# Shaping a nanobody against a cyanobacterial nucleotidyltransferase domain

The target is a nucleotidyltransferase domain-containing protein from Cyanophyceae, the cyanobacteria. The site combines a stretch of β-strand with neighbouring helices and loops, and the binder is a 120-residue nanobody.

Target sequence: MNSSQLKPILQKLKQSLFGLYQDKLEAIILYGSQARGDAKEFSDIDILVILKRQINPYQEIDKTSNIIYEICQEYDVLISRHFISAENFETTNTPFIHNVKKEGIYL

Starting nanobody: EVQLVESGGGLVQPGGSLRLSCAASGFLFNLSNMHWVRQAPGKGLEWIGRIVGSLLKDYAPSLKSLVTISRDNSKNTLYLQMNSLRAEDTATYYCVRVEQIFLDDPEEHWGQGTTVTVSS

Backbone model:
Amino acid sequence: MNSSQLKPILQKLKQSLFGLYQDKLEAIILYGSQARGDAKEFSDIDILVILKRQINPYQEIDKTSNIIYEICQEYDVLISRHFISAENFETTNTPFIHNVKKEGIYL
Amino acid sequence: EVQLVESGGGLVQPGGSLRLSCAASGFLFNLSNMHWVRQAPGKGLEWIGRIVGSLLKDYAPSLKSLVTISRDNSKNTLYLQMNSLRAEDTATYYCVRVEQIFLDDPEEHWGQGTTVTVSS
């Protein structure tokens, strides 16, 4: 997916997540092939949602299901989302977090 | 229209402290990646640091113990706290909004700057 196709999707996603989380939202990071610029047709849009307080990631997936579904239907895309607290993002030393810090783009 | 207006500069004695402000408008401030950058007279731009939301921050290593970046999202205002000021901190200080939603067309918006002079 090229940059011009991706822009309106990411803007809608950012606006919708901010509407839901407001001051709890610390950051949204685009990562994976879309962030690297090597995405193929039908590649997922991979995002990491960073929240300010400790959270249960499975509850956050449930909370965002309608938002993600509506965007996926409107734009005919797939969005993969993960959630982490700001504290855990700073302190966790896994290959996944390392790659997000290396290649990720803050939205 | 994106606008960034820095304030709080002025004359400060060595060893003193100063807090700069950056009033922001025309964009979603709460999620914006905000930076402080300075330019000493006759020198190039020097990156000071950034703040993403209100918690995730990065600083230039040489300045890490001397500066703190913070924001007040209810006032759309970015802050730079500077301590133990030295003559070499004399510069024009800019707040900068960086929008990198698109790899091939990143946007930067700069304020006009506020001047800090550290002198006896």

Numbering runs sequentially along each chain and follows no antibody scheme. All structures and changes in binding here come from computation, not measurement.

All three binding loops meet the target at the start. CDR1 gathers around target Phe18, CDR2 forms backbone hydrogen bonds with target Glu26 in the strand, and CDR3 lies against the N-terminal helix. Each variant is made from the best design so far, called the parent, and compared with it.

## The strand and the N-terminal helix

We begin with Leu56Trp in CDR2. The leucine makes a backbone hydrogen bond to target Glu26 and rests against Glu26, Phe89 and Glu90. My guess, from the prediction, is that Leu56Trp greatly weakens binding. No reliable bound arrangement emerges, perhaps because the indole is too large for the space leucine fills. Leu56 stays.

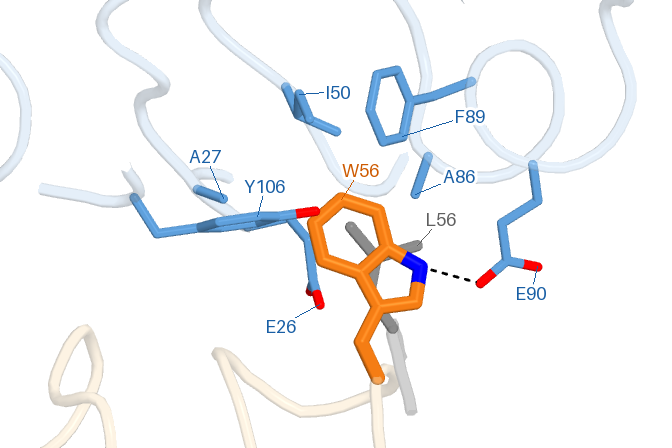
Leu56Trp near target Glu26, Phe89 and Glu90, with the old side chain gray, the new one orange and target residues blue. Each close-up shows one of several predicted models, with close polar atoms joined by dashes; the text counts only contacts that most of the models share.

Phe102Arg replaces a CDR3 ring that lies against target Ser3 and Leu6. In the model, this variant engages the target more strongly than the parent does. Arginine hydrogen-bonds to target Ser3 and the backbones of Met1 and Gln34, and touches Gly37, while binder Ile101 gains contact with Ser3. Its long reach and hydrogen-bond donors probably serve polar groups that phenylalanine cannot. This becomes the parent.

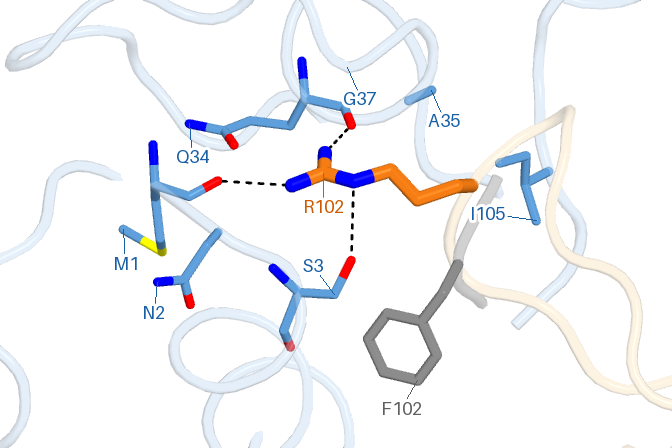
Phe102Arg near target Met1, Ser3, Gln34 and Gly37, with the old binder laid onto the new pose.

Leu55Met, Arg102Pro and Leu103Arg come together. Binder Leu55 touches target Glu26, Lys52 and Ala86, and Arg102 makes the bonds just described. Binder Leu103 pairs backbone to backbone with target Ala35 and touches target Glu103 and Ile105. Compared with the parent, the trio is predicted to reduce affinity and is dropped.

Methionine keeps the old contacts. Proline meets target Leu6, Leu10, Leu30 and Ile105, while binder Arg103 takes over the bonds to Met1 and Gln34. Binder Asp104 now bonds to target Ser3, but Ile101 loses its hold on Ser3 and Leu10. CDR3 appears to rearrange at a net cost, though no single change can be blamed.

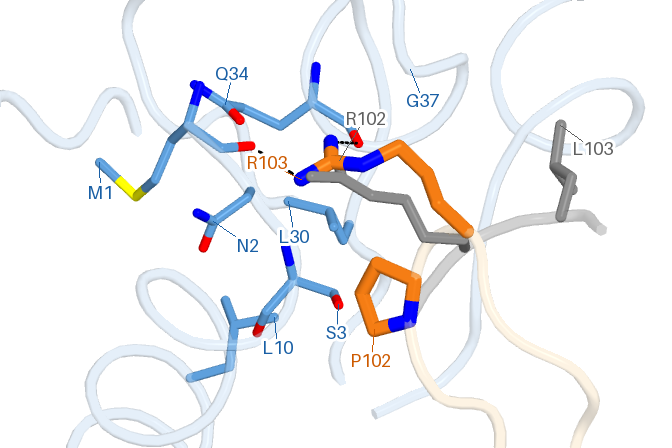
Arg102Pro and Leu103Arg near target Met1, Leu10, Leu30 and Gln34.

Ser54Thr alters a CDR2 residue that hydrogen-bonds to target Lys52 and, through the backbone, to Glu26. On this prediction, the change would make binding stronger. Threonine keeps both bonds and also presses against Lys52, so its extra methyl group plausibly adds packing without sacrificing the hydroxyl. Thr54 is carried forward with Arg102.

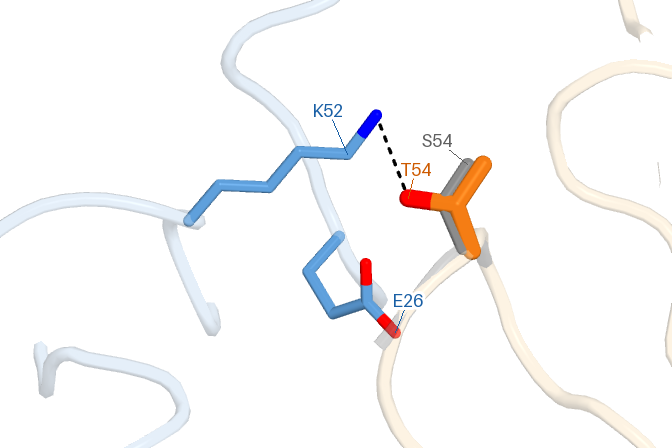
Ser54Thr beside target Glu26 and Lys52.

Arg102Thr shortens the side chain that reaches target Gly37 and the backbones of Met1 and Gln34. With this change, predicted affinity falls. Threonine touches only target Ser3, a contact binder Ile101 now loses, while binder Leu103 settles against target Ala35. The missing hydrogen bonds probably outweigh the new packing in this version of the loop, and the parent stands.

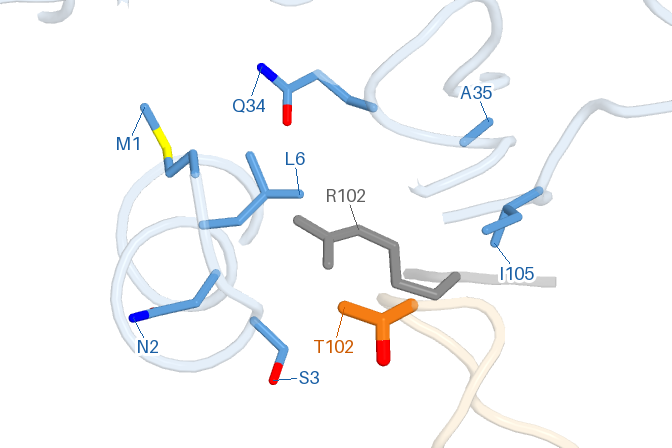
Arg102Thr near target Met1, Ser3 and Gln34.

## Around Glu26 and its flanking surfaces

Leu31Lys, Val52Leu and Leu55Glu span two loops. Binder Leu31 touches target Lys14, Phe18 and Leu25; binder Val52 touches target Tyr106; and binder Leu55 sits against target Glu26 and Lys52. My expectation from the model is that the set sharply weakens binding, so it is not kept. The nanobody cannot be placed with confidence. Lysine near Lys14 and glutamate near Glu26 could each meet charge repulsion, but their effects are not separated.

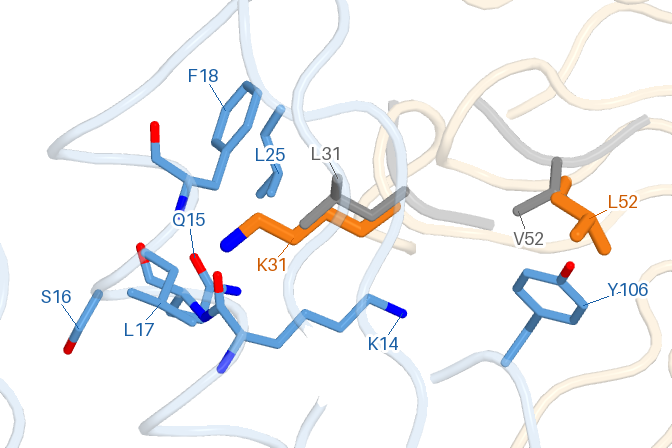
Leu31Lys and Val52Leu near target Lys14, Phe18, Leu25 and Tyr106, with the variant laid onto the parent's pose.

Another variant combines Arg50Glu, Leu55Tyr and Asp105Glu. Binder Arg50 leans on target Tyr106 and Leu55 on target Glu26 and Lys52, whereas binder Asp105 has no lasting partner. The variant is computed to engage the target far less strongly than the parent and is discarded. Its position on the target is uncertain, leaving the charge reversal and the bulky tyrosine as possible causes.

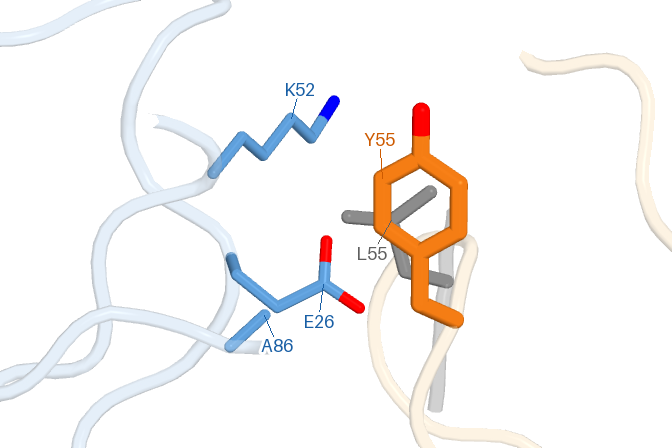
Leu55Tyr near target Glu26, Lys52 and Ala86.

Gly53Arg adds a long side chain where the parent only grazes target Glu26. It is predicted to reduce affinity greatly, and it yields no dependable complex. Glycine may be needed for its small size or its backbone freedom, and it is retained.

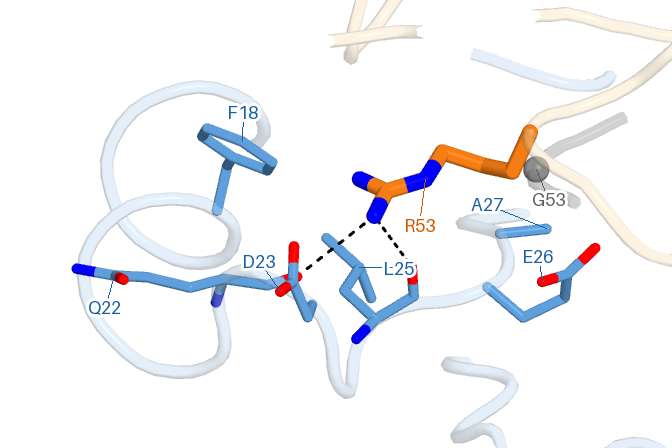
Gly53Arg near target Phe18, Leu25 and Glu26.

Now consider Leu55Ile, Arg102Thr and Leu103Arg. In the parent, Leu55 meets target Glu26 and Lys52, Arg102 bonds to target Met1 and Gln34, and Leu103 meets target Ala35, Glu103 and Ile105. On this prediction, the combination would make binding stronger.

Isoleucine keeps the leucine's contacts and also reaches target Ala86. Threonine hydrogen-bonds to target Ser3 and nestles against Ser3 and Leu6, while the new arginine lies along target Ala35 and Gly37. Binder Ile101 gives up its Ser3 contact. Since Arg102Thr alone is unfavourable, its companions either outweigh its cost or help it sit differently; we cannot assign the credit. All three enter the parent.

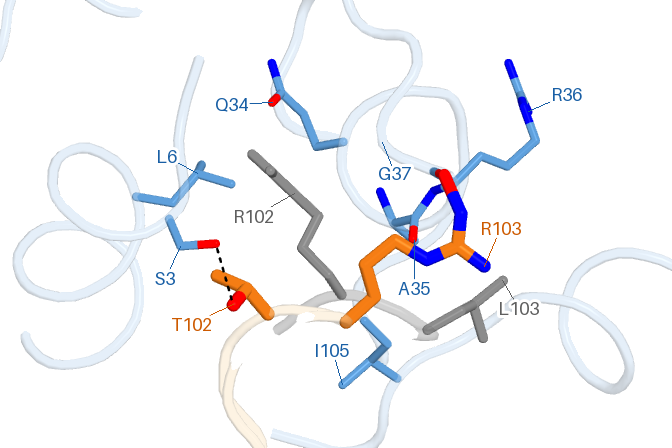
Arg102Thr and Leu103Arg near target Ser3, Leu6, Ala35 and Gly37.

Asp58Ala removes a CDR2 charge that has no persistent contact with the target. With this change, modelled affinity stays about where it was. Alanine finds no partner either, which may explain the indifference, although binder Arg50 loses target Tyr106 and binder Gly53 loses its bond to Glu26. The parent keeps Asp58.

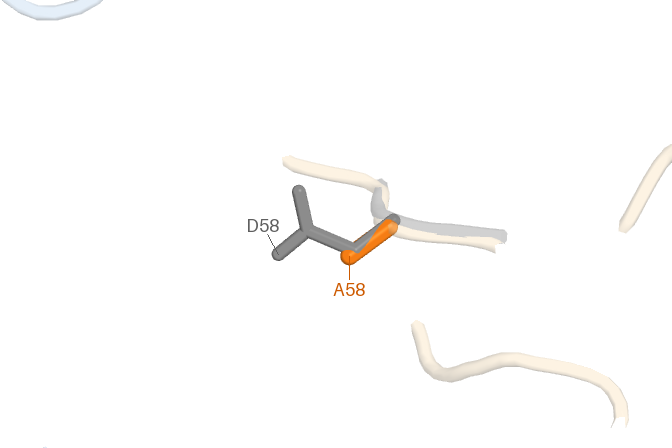
Asp58Ala, with no target residue close enough to be drawn.

Ile55Trp enlarges a residue that touches target Glu26, Lys52 and Ala86 and makes a backbone bond to Glu26. My reading of the prediction is that it weakens binding severely. Tryptophan reaches target Ile50, Phe89 and Glu90, and new hydrogen bonds join binder Thr54 to target Glu26 and binder Glu99 to target Gln11. Yet positions 53 and 55 lose their backbone bonds to Glu26, and Thr54 loses its bond to Lys52. The ring seems to gain contact by disturbing CDR2's alignment. Ile55 stays.

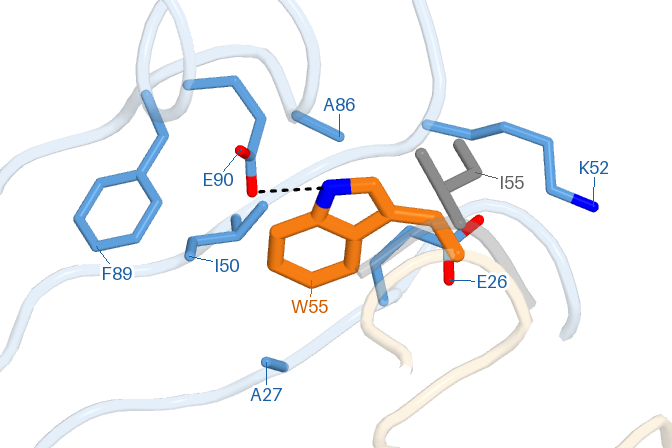
Ile55Trp among target Glu26, Ile50, Lys52, Ala86, Phe89 and Glu90.

## The Phe18 patch and the wider contact surface

Leu31Trp replaces the CDR1 leucine lying against target Lys14, Phe18 and Leu25. The variant is expected to engage the target about as strongly as the parent. Tryptophan touches target Phe18 and Gln22, while binder Leu28 and Asn30 lose Phe18, and binder Leu56 picks up target Ala86. This looks like an even trade, and it is not adopted.

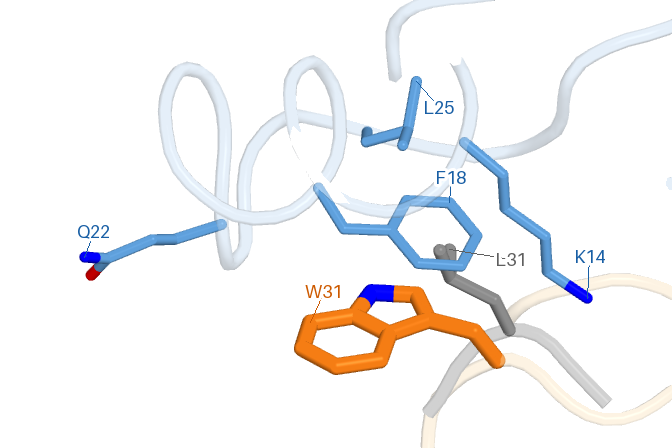
Leu31Trp near target Lys14, Phe18, Gln22 and Leu25.

Asn30Ile, Leu31Glu and Leu56Asp alter two residues touching target Phe18 and one touching target Glu26, Ile50, Phe89 and Glu90. Compared with the parent, they are predicted to reduce affinity greatly and are set aside. There is no trustworthy structure to inspect. Placing carboxylates against partly hydrophobic surfaces, one flanked by glutamates, is a plausible cost, but the individual contributions are unknown.

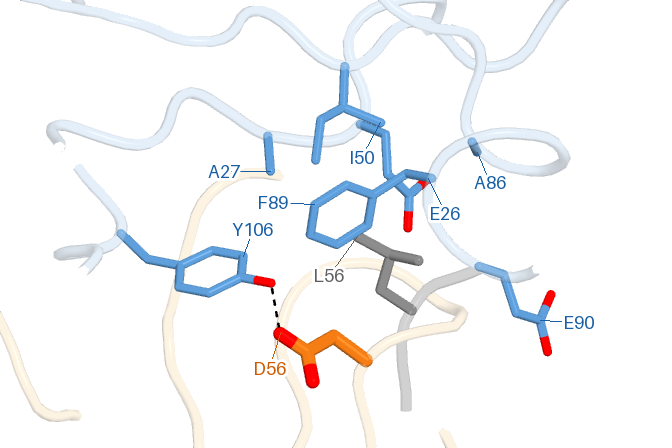
Leu56Asp near target Glu26, Ile50, Phe89 and Glu90.

Gln100Leu changes a CDR3 residue resting on target Ile105. On this prediction, it would make binding weaker. Leucine still touches Ile105, and binder Glu107 gains a salt bridge to target Lys7, so the contacts do not explain the loss. Gln100 remains.

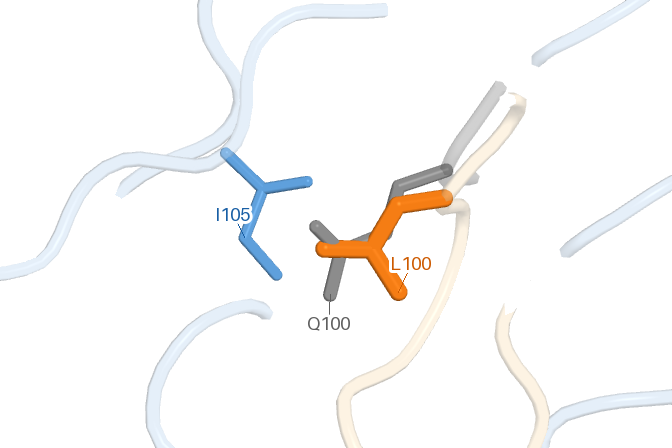
Gln100Leu beside target Ile105.

Leu31Tyr returns to the leucine that meets target Lys14, Phe18 and Leu25. With tyrosine, predicted affinity holds roughly level. The ring contacts only Phe18, which binder Asn30 no longer touches. As with tryptophan, covering Phe18 may be enough for this position. The parent is unchanged.

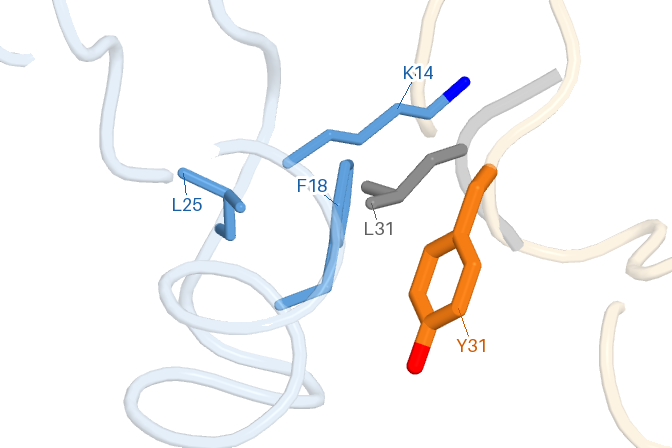
Leu31Tyr near target Lys14, Phe18 and Leu25.

## CDR2 along Glu26 and Lys52

Thr54Glu puts a negative charge where threonine touches and hydrogen-bonds to target Lys52. My guess, following the model, is that binding is essentially unchanged. Glutamate keeps the backbone bond to target Glu26 and the packing on Lys52, now with a salt bridge. The cost of stripping water from the charges may cancel their attraction. Thr54 is kept.

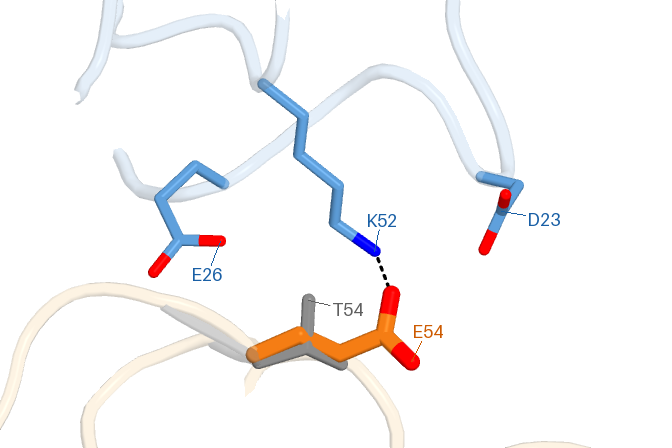
Thr54Glu near target Asp23, Glu26 and Lys52.

Arg50Ile, Gly53Asn and Asp104Gln are tested together. Binder Arg50 touches target Tyr106, Gly53 makes a backbone bond to target Glu26, and Asp104 just brushes target Ser3. In the model, this variant engages the target much less strongly than the parent, which stands.

Asparagine keeps the Glu26 bond and adds one to the backbone of target Leu25, but neither Ile50 nor Gln104 of the binder holds a contact. Elsewhere, binder Arg103 gains target Ile105, while binder Leu28, Thr54 and Thr102 lose packing on target Phe18, Lys52 and Leu6, respectively. Losses in all three loops suggest a shifted fit that we cannot trace to one change.

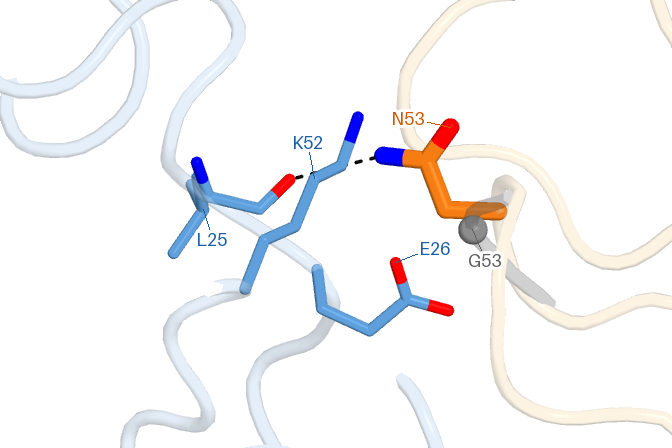
Gly53Asn near target Leu25, Glu26 and Lys52.

Thr54Asn places an amide at the position that bonds to target Glu26 and Lys52. It is predicted to reduce affinity sharply relative to the parent and gives no well-defined binding mode. Since serine, threonine and glutamate are all accommodated, polarity alone seems insufficient; asparagine's geometry may be at fault. The change is rejected.

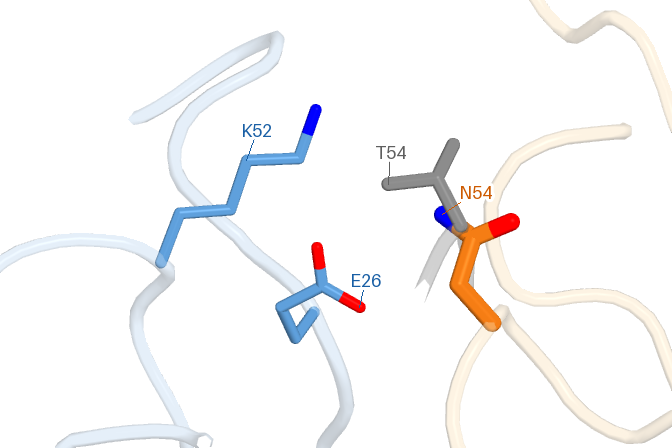
Thr54Asn beside target Glu26 and Lys52.

Leu56Asn swaps in a polar residue of similar size against target Glu26, Ile50, Phe89 and Glu90. On this prediction, binding would be far weaker, so Leu56 stays. The model settles on no convincing placement. Together with the tryptophan result, this suggests the position needs both hydrophobicity and moderate size.

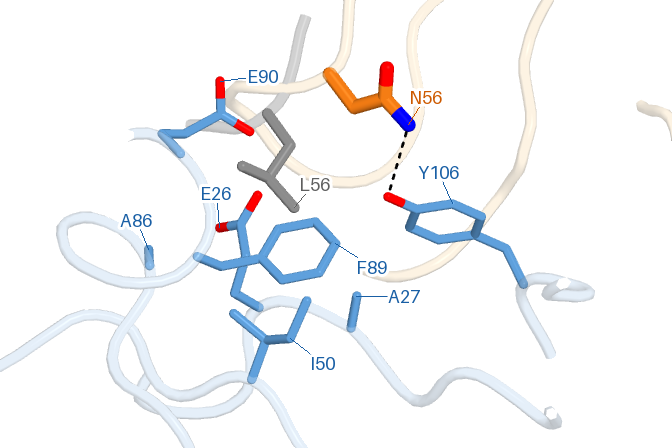
Leu56Asn near target Glu26, Ile50, Phe89 and Glu90.

## The interface as a whole

The best design carries Ser54Thr, Leu55Ile, Phe102Thr and Leu103Arg. It is predicted to bind far better than the starting nanobody, with a confidently modelled interface.

Final nanobody: EVQLVESGGGLVQPGGSLRLSCAASGFLFNLSNMHWVRQAPGKGLEWIGRIVGTILKDYAPSLKSLVTISRDNSKNTLYLQMNSLRAEDTATYYCVRVEQITRDDPEEHWGQGTTVTVSS

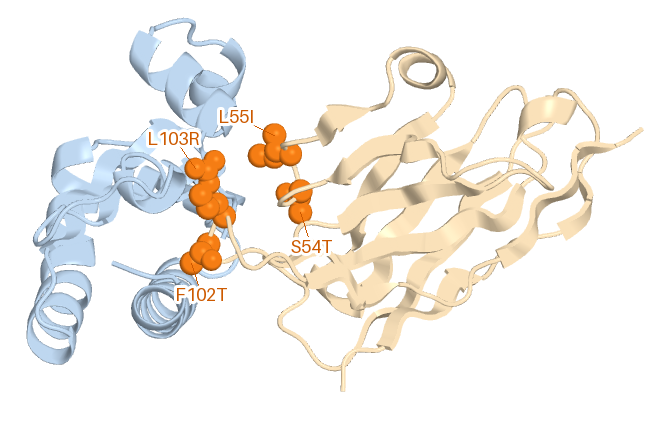
The final complex, with the target pale blue, the binder pale orange and side chains that differ from the start as orange spheres.

The predictions favor a CDR2 whose positions 53 to 56 keep their backbone bonds to target Glu26. That means glycine at 53, and threonine or glutamate at 54 for both packing and a polar link to target Lys52. Position 55 suits a compact aliphatic residue such as isoleucine, and 56 suits leucine against target Ile50 and Phe89. Alongside, binder Arg50 and Val52 cover target Tyr106.

In CDR1, position 31 can cover target Phe18 with leucine, tyrosine or tryptophan. In CDR3, the predictions prefer glutamine to leucine at 100 and place Ile101 on the N-terminal helix. Positions 102 and 103 are best considered together: arginine is the preferred residue tried at 102 beside Leu103, but Thr102 with Arg103, accompanied by Ile55, does better still.

The predictions argue against tryptophan at 55 or 56, arginine at 53, and asparagine at 54 or 56. Charged residues at 31, 55 and 56 are also suspect, though they appear only in combinations. On this target, extra contacts seem to be worth little if they disturb the fit along Glu26.